Q: The target is a flavin reductase family protein: MEMQNRRVVAIDTGQFRKALGRFATGVTVVTAVSPEGTMIGLTVNSFNSVSMDPPLILWSVGRNSRRGQDLMRAKGFAVNVLAGNQLDIANRFSRWLETPFDGVDYRLTANGLPVLDRAVAHFECEHHAQHDGGDHVILIGRVLDYSLGDGSALVYAGGRFTALDVHSRPNVPD

The starting design is a 74-residue minibinder: MKTPEELVDRLLDQIDHRYYDMPGAYSFGEAIYLSLSFFAEEGYLSIEELKERKEYFKDHEEEFDKSIEKLEKR

In silico complex, binder last:
Amino acid sequence: MEMQNRRVVAIDTGQFRKALGRFATGVTVVTAVSPEGTMIGLTVNSFNSVSMDPPLILWSVGRNSRRGQDLMRAKGFAVNVLAGNQLDIANRFSRWLETPFDGVDYRLTANGLPVLDRAVAHFECEHHAQHDGGDHVILIGRVLDYSLGDGSALVYAGGRFTALDVHSRPNVPD
Amino acid sequence: MKTPEELVDRLLDQIDHRYYDMPGAYSFGEAIYLSLSFFAEEGYLSIEELKERKEYFKDHEEEFDKSIEKLEKR
């Protein structure tokens, strides 16, 4: 009797999720246009840098995610790093809405990708690679264009949205 | 206009997203309740239509039942 599909390590899901929540991240909305012409947005906190040359970033999405499957079929995607005052945008794209971009301030890139206004940064990407991540797919994007915006980022920590402390000293050594 | 079954598919997708794509935010029961509540408030699915879909919540039937009770009580 073989133990097919056994987990290598037994993980207490509640404690594992709590441990993951201790790592503070920014908050992003990944935007794209499906092959059917539908604009998509999905709030994630899995964004990270990968490479400078070539310029690569990553994020991940649930393998069975409906919007994730549509994003994987899109020609490209943008990653919008949210500002501290964009909690409503973060919440909006964590929900499903019939018309998710109604009332949202965005512009289209030359390649037709929606990019959210007032984000503190965006990365316009083509797909570079996809990797198995267990119950997720890891998506590597090659950055074709990017921007810097004003303001400080929205933060996700301890399972909560927060903002940077305005009294924090710059972390610049002498 | 989406059919009820298309809206159920979107409901399940939202629950999974809240729980799996943003770790640490919600228990699974919280993800269920908030998503059922949102869909009922938007008028996408009635409470009765939601109750008819209990089969989609295998292994989480207690959380589903508690969520429905909470919605019916308001």
């Amino acid at each position: 009797m073989e133990m097919q599909n056994r987990r290598v390590v037994a993980i207490d899901t509640g404690q594992f999720r709590k441990a993951l929540g201790r790592f503070a991240t920014g908050v992003t909305v990944v935007t794209a246009v499906s092959p059917e012409g539908t604009m998509i947005g999905l709030t994630v906190n899995s964004f990270n840098s990968v490479s400078m040359d070539p310029p690569l970033i990553l994020w991940s999405v649930g393998r069975n995610s409906r919007r994730g499957q549509d994003l994987m079929r899109a020609k490209g995607f943008a990653v919008n790093v949210l500002a501290g005052n964009q909690l409503d945008i973060a919440n909006r794209f964590s929900r499903w809405l019939e018309t998710p971009f109604d009332g949202v301030d965005y512009r289209l890139t030359a390649n037709g990708l929606p990019v959210l206004d007032r984000a503190v940064a965006h990365f316009e990407c083509e797909h570079h690679a996809q990797h198995d991540g267990g119950d997720h797919v890891i998506l590597i994007g090659r950055v074709l264009d990017y921007s810097l915006g004003d303001g400080s980022a929205l933060v996700y920590a301890g399972g909560r949205f927060t903002a940077l402390d305005v009294h924090s000293r710059p972390n610049v050594p002498d | 206009m989406k059919t009820p079954e298309e809206l159920v598919d979107r409901l399940l997708d939202q629950i999974d997203h809240r729980y799996y794509d943003m770790p640490g935010a919600y228990s699974f029961g919280e993800a269920i309740y908030l998503s059922l509540s949102f869909f009922a408030e938007e008028g996408y699915l009635s409470i009765e239509e939601l109750k008819e879909r209990k089969e989609y919540f295998k292994d989480h039937e207690e959380e589903f039942d508690k969520s429905i009770e909470k919605l019916e009580k308001r």

Where do they meet?

A: The binder's first helix runs past target Arg66 and Ser94 to Trp96, with its second helix also leaning on that tryptophan. The loop between the helices reaches target Arg17, Asn45 and Tyr156. All structures and outcomes here are computed predictions, untested by experiment.

Q: What does M22L do to the predicted affinity?

A: Nothing meaningful, so the parent, meaning the best design so far, stays. In the binder's loop, Met22 touches target Thr43 to Asn45, Tyr156 and Phe161. Leucine packs only against Val44 but keeps the backbone hydrogen bond to Tyr156, suggesting that methionine's longer reach adds little.

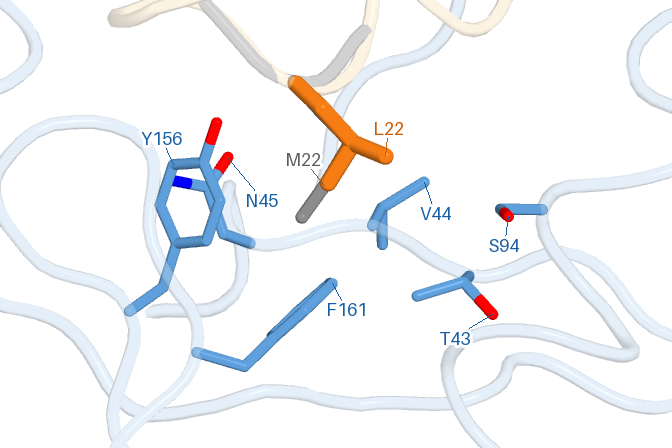
M22L beside target Val44, Tyr156 and Phe161, with the old side chain gray, the new one orange and target residues blue. Dashes in these pictures mark polar contacts in a single prediction; the description keeps to bonds found in a majority of the models.

Q: Does the L7V candidate lose or gain predicted affinity?

A: It loses affinity in the prediction and is dropped. Leu7, in the binder's first helix, rests against target Trp96. Valine is also hydrophobic but makes no lasting contact, probably because it is too short to reach the ring.

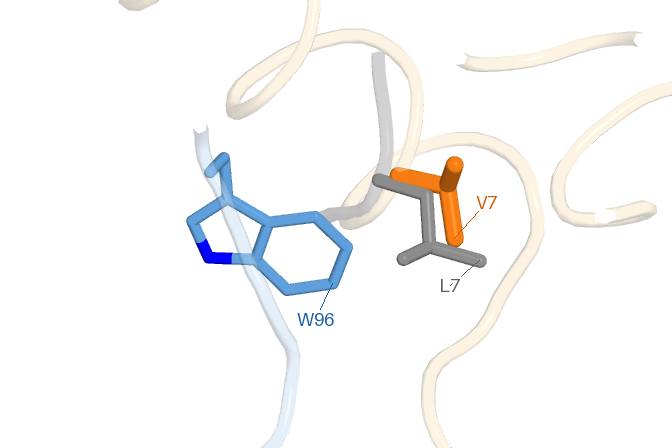
L7V beside target Trp96.

Q: Is R10L expected to make the binder stickier?

A: No, the prediction is about equally sticky, so binder Arg10 stays. Leucine removes a positive charge near target Arg66 and packs against both Arg66 and Trp96, but binder Asp9 loses its salt bridge to Arg66. These effects may cancel.

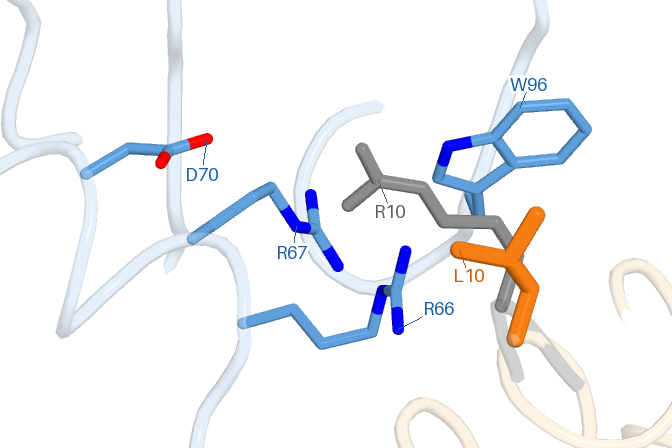
R10L with target Arg66 and Trp96.

Q: How does F39G affect the computed affinity?

A: It lowers it, and the parent stays. Phe39, in the binder's second helix, lies against target Trp96, and with glycine the binder cannot be placed reliably. Losing the aromatic contact could be responsible, as could glycine's tendency to loosen helices.

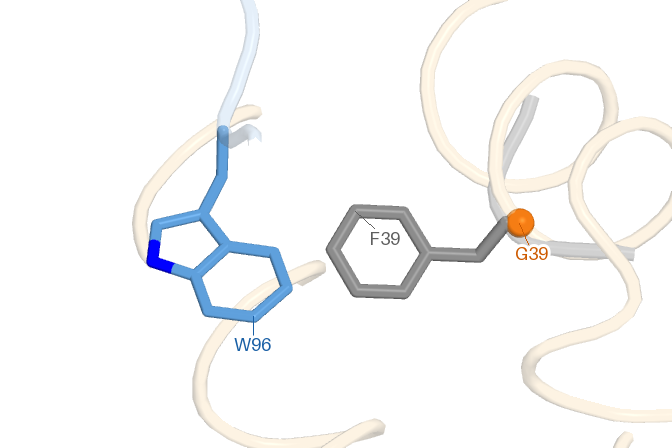
F39G next to target Trp96.

Q: Is R18K+P23I a predicted loss or gain against the parent?

A: A gain, and this candidate becomes the parent. Binder Arg18 sits near the similarly charged target Arg95, whereas lysine finds a hydrogen bond to target Ser94. Binder Ile23 keeps proline's packing against target Leu20, but its backbone bonds to target Asn45 instead of Tyr156. Tyr156 also leaves binder Met22 and bonds to the backbone of binder Gly24. Replacing proline frees a backbone NH and may let the loop settle better, though neither substitution can be credited alone.

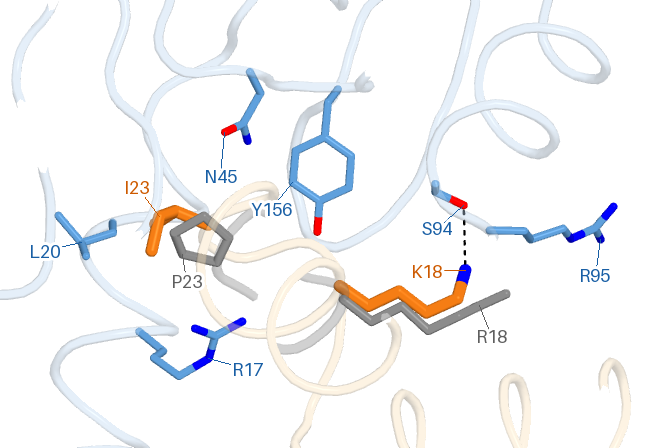
R18K+P23I with target Leu20, Asn45, Ser94, Arg95 and Tyr156.

Q: Does M22L make this new parent stickier in the prediction?

A: No, modelled binding is about the same, and methionine stays. Binder Met22 now touches target Thr43 and Phe161, while leucine touches Thr43 and Val44. Either hydrophobic side chain seems adequate.

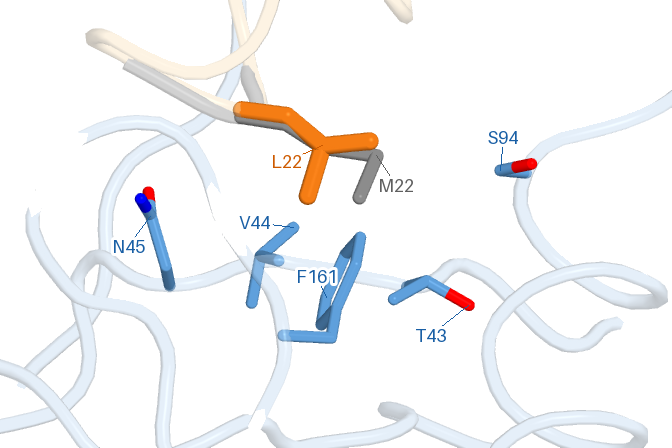
M22L with target Thr43, Val44 and Phe161.

Q: What does Q14P do to the modelled affinity?

A: It lowers it sharply and is discarded. Binder Gln14 lies against target Arg95 and hydrogen-bonds to the backbone of Trp96. The proline candidate has no dependable bound arrangement. Proline cannot supply that bond and probably distorts the first helix too.

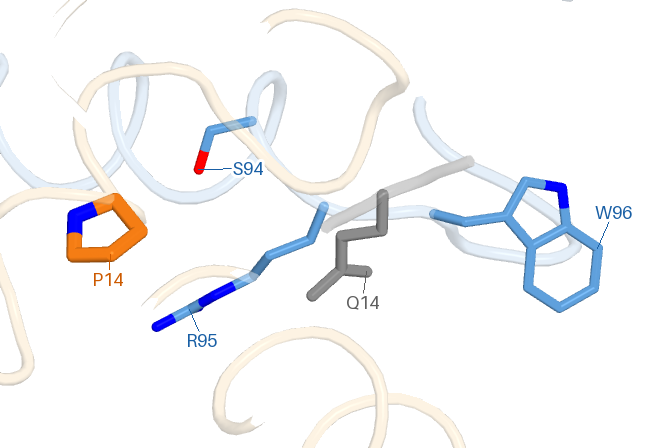
Q14P laid onto the parent's pose, near target Ser94, Arg95 and Trp96.

Q: Does D13F+Y44D lose or gain computed affinity?

A: It loses a great deal, so neither substitution is kept. Binder Asp13 hydrogen-bonds to the backbone of target Arg66, and binder Tyr44, in a loop, leans on target Trp96. The candidate's placement is uncertain. Phenylalanine cannot form that bond, and aspartate puts charge where a ring was, so either or both could be at fault.

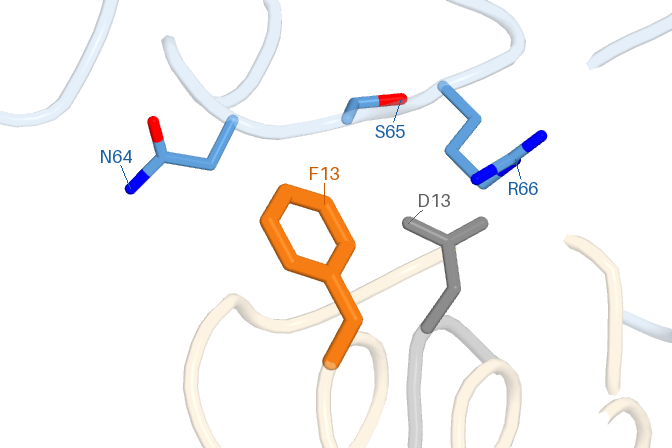
D13F laid onto the parent's pose, near target Asn64, Ser65 and Arg66.

Q: Is the binder predicted to be stickier with I23T?

A: No, about equally sticky in the prediction, so binder Ile23 remains. Threonine preserves both the packing against target Leu20 and the backbone bond to Asn45. A smaller, more polar branched side chain apparently serves as well.

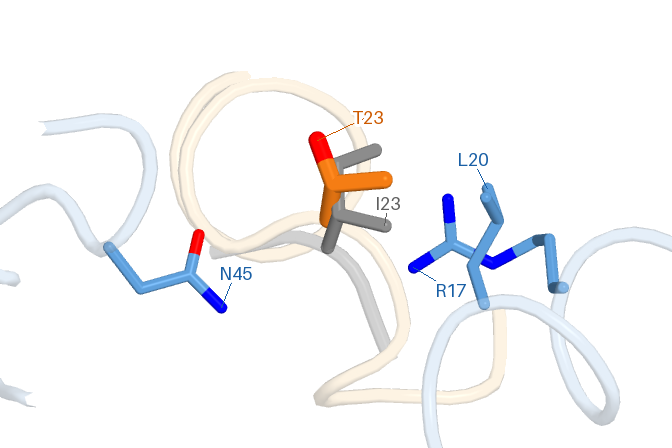
I23T with target Leu20 and Asn45.

Q: What happens to the expected affinity with R10Y?

A: It holds steady, and the parent is unchanged. Like leucine earlier, tyrosine removes the charge near target Arg66 and lies against Arg66 and Trp96. This binder position seems to accept quite different large side chains.

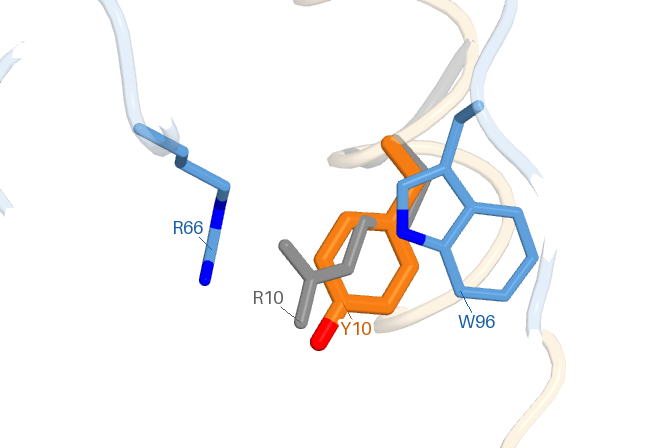
R10Y beside target Arg66 and Trp96.

Q: Does predicted affinity fall or rise with D13L?

A: It falls, so binder Asp13 stays. Leucine still touches target Arg66 but cannot hydrogen-bond to its backbone. That bond, perhaps helped by a negative charge near the arginine, appears to offer something that packing alone does not.

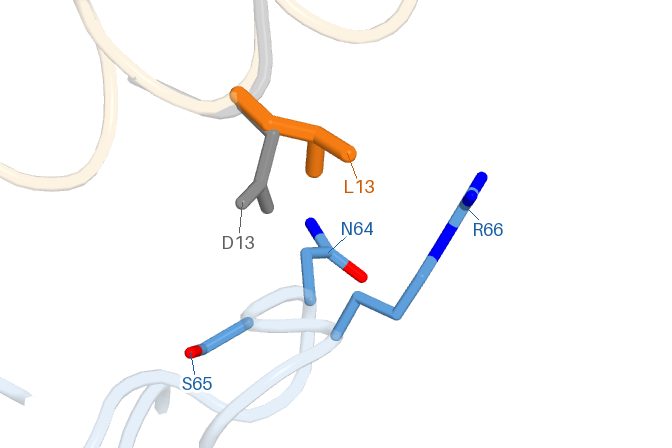
D13L with target Asn64, Ser65 and Arg66.

Q: Does H17N make the modelled binder stickier?

A: Yes, it is predicted to be stickier and becomes the parent. His17, in the binder's first helix, touches target Leu42 and Ser94 and bonds to the backbone of Thr43. Asparagine keeps the Leu42 contact and bonds to target Ser65 instead. Nearby, binder Asp21 shifts its packing from target Val61 to Leu42, and binder Met22 regains target Tyr156. The benefit may come from the new bond or from these adjustments around a smaller side chain.

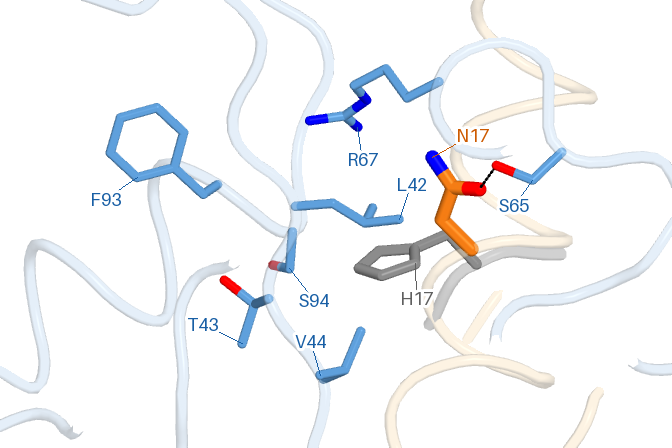
H17N among target Leu42, Thr43, Ser65 and Ser94.

Q: What does D21Y do to the computed affinity?

A: It lowers it greatly and is dropped. Asp21, ending the binder's first helix, nestles against target Leu42 and Val44 and hydrogen-bonds to the backbones of Asn45 and Gly62. Tyrosine loses those bonds and lies against target Gly62, Ser65 and His136. Binder Tyr20 also loses its hold on target Asp135 and His136, and binder Asn17 leaves Leu42. The ring is probably too bulky for this snug spot.

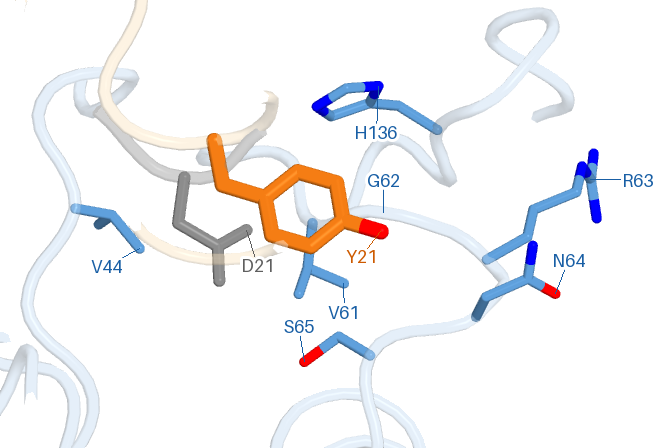
D21Y with target Val44, Gly62, Ser65 and His136.

Q: Does Y19K+K58I lose or gain predicted affinity against the parent?

A: It loses, and the parent stays. Binder Tyr19 only grazes target Arg17, and lysine makes no lasting contact. Binder position 58 has no stable target partner with either residue. Elsewhere, binder Arg10, Asn17 and Lys18 lose contacts with target Arg66, Leu42 and Ser94, respectively. The effect may be indirect and cannot be assigned to either substitution.

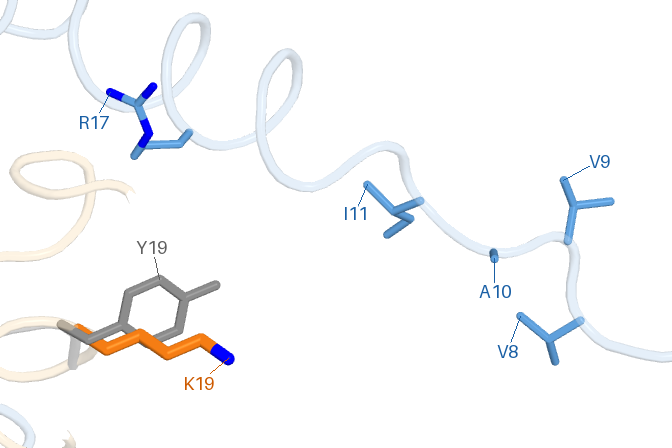
Y19K near target Val8 to Ile11 and Arg17.

Q: Is L12I expected to give a stickier binder?

A: No, computed binding is about equal, so binder Leu12 stays. Neither side chain at this first-helix position consistently touches the target. Binder Arg10 stops packing against target Arg66, at no evident cost.

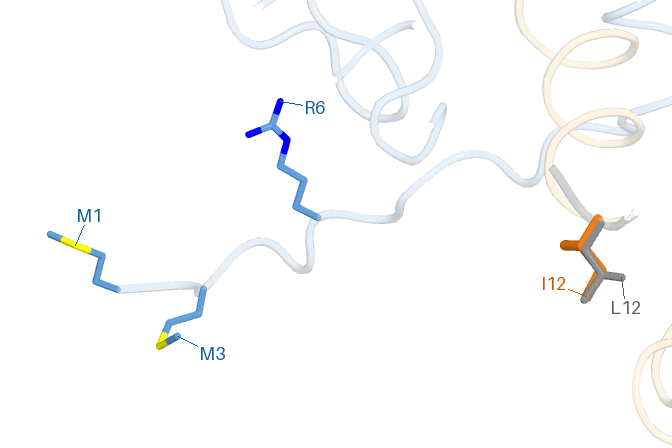
L12I with target Met1, Met3 and Arg6.

Q: How does A25I change the predicted affinity?

A: It raises it, making this candidate the parent. Ala25, in the binder's loop, touches target Tyr156 and bonds to it through its own backbone. Isoleucine keeps both interactions and also reaches target Asn45 and Phe161, while binder Met22 gives up target Val44 and Asn45. The larger hydrophobic side chain probably covers this aromatic patch better.

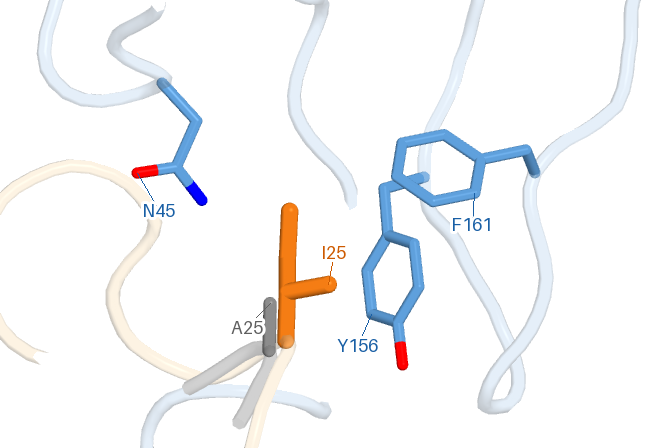
A25I with target Asn45, Tyr156 and Phe161.

Q: Is N17H+F28Y a loss or a gain in modelled affinity?

A: Neither, and the parent is kept. Binder His17 trades the bond to target Ser65 for its earlier bond to Thr43 and contact with Ser94. Position 28, in the binder's second helix, has no lasting target contact either way. Since asparagine alone beat histidine earlier, Tyr28 may compensate, or the preference may fade with Ile25 present. The contacts do not settle it.

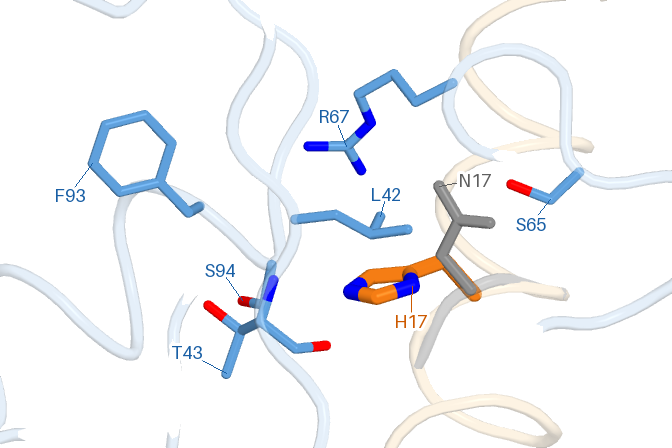
N17H among target Leu42, Thr43, Ser65 and Ser94.

Q: Does Y26D make the binder stickier in the prediction?

A: No, it is predicted to be far less sticky and is discarded. The backbone of binder Tyr26 hydrogen-bonds to target Arg17. With aspartate that bond disappears, and binder Ile25 loses its packing against target Asn45, Tyr156 and Phe161, although binder Met22 takes over part of that surface. Aspartate has the same backbone, so the ring may be needed to hold the loop in shape.

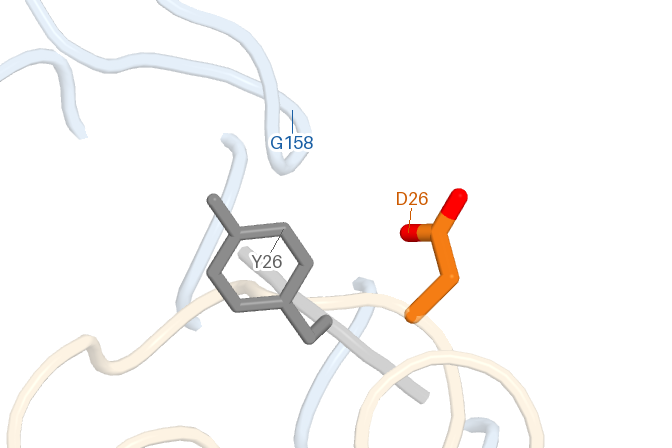
Y26D near target Gly158, with the parent laid onto the candidate's pose.

Q: Which design is best overall?

A: The one carrying H17N+R18K+P23I+A25I, predicted to bind far better than the start and with a confidently modelled interface: MKTPEELVDRLLDQIDNKYYDMIGIYSFGEAIYLSLSFFAEEGYLSIEELKERKEYFKDHEEEFDKSIEKLEKR

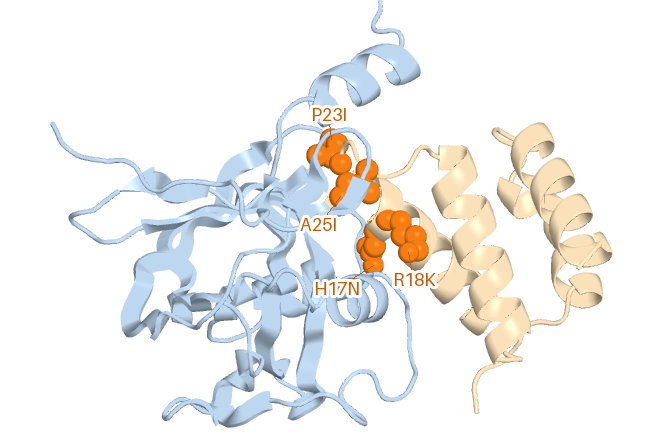
The final complex, with the target pale blue, the binder pale orange and side chains that differ from the start as orange spheres.

Q: What does this target want from a binder?

A: The predictions favor large hydrophobic side chains around target Trp96, supplied by binder Leu7, Phe39 and possibly Tyr44. Along the first helix, they favor polar residues that bond to the target's backbone: binder Asp13 to Arg66, Gln14 to Trp96 and a compact Asp21 to Gly62. Binder Asn17 is favored too, though its edge over histidine may depend on context.

In the binder's loop, they favor Ile25 against target Tyr156 and Phe161, with Tyr26 retained beside it. Binder Lys18 and Ile23 help as a pair, and threonine also serves at 23. Binder positions 10, 12 and 22 tolerate the alternatives tried. The things to avoid are shrinking the side chains around target Trp96, putting proline or glycine at helical contact positions, swapping the hydrogen-bonding aspartates for hydrophobic or bulky residues, and replacing binder Tyr26 with a small charged one.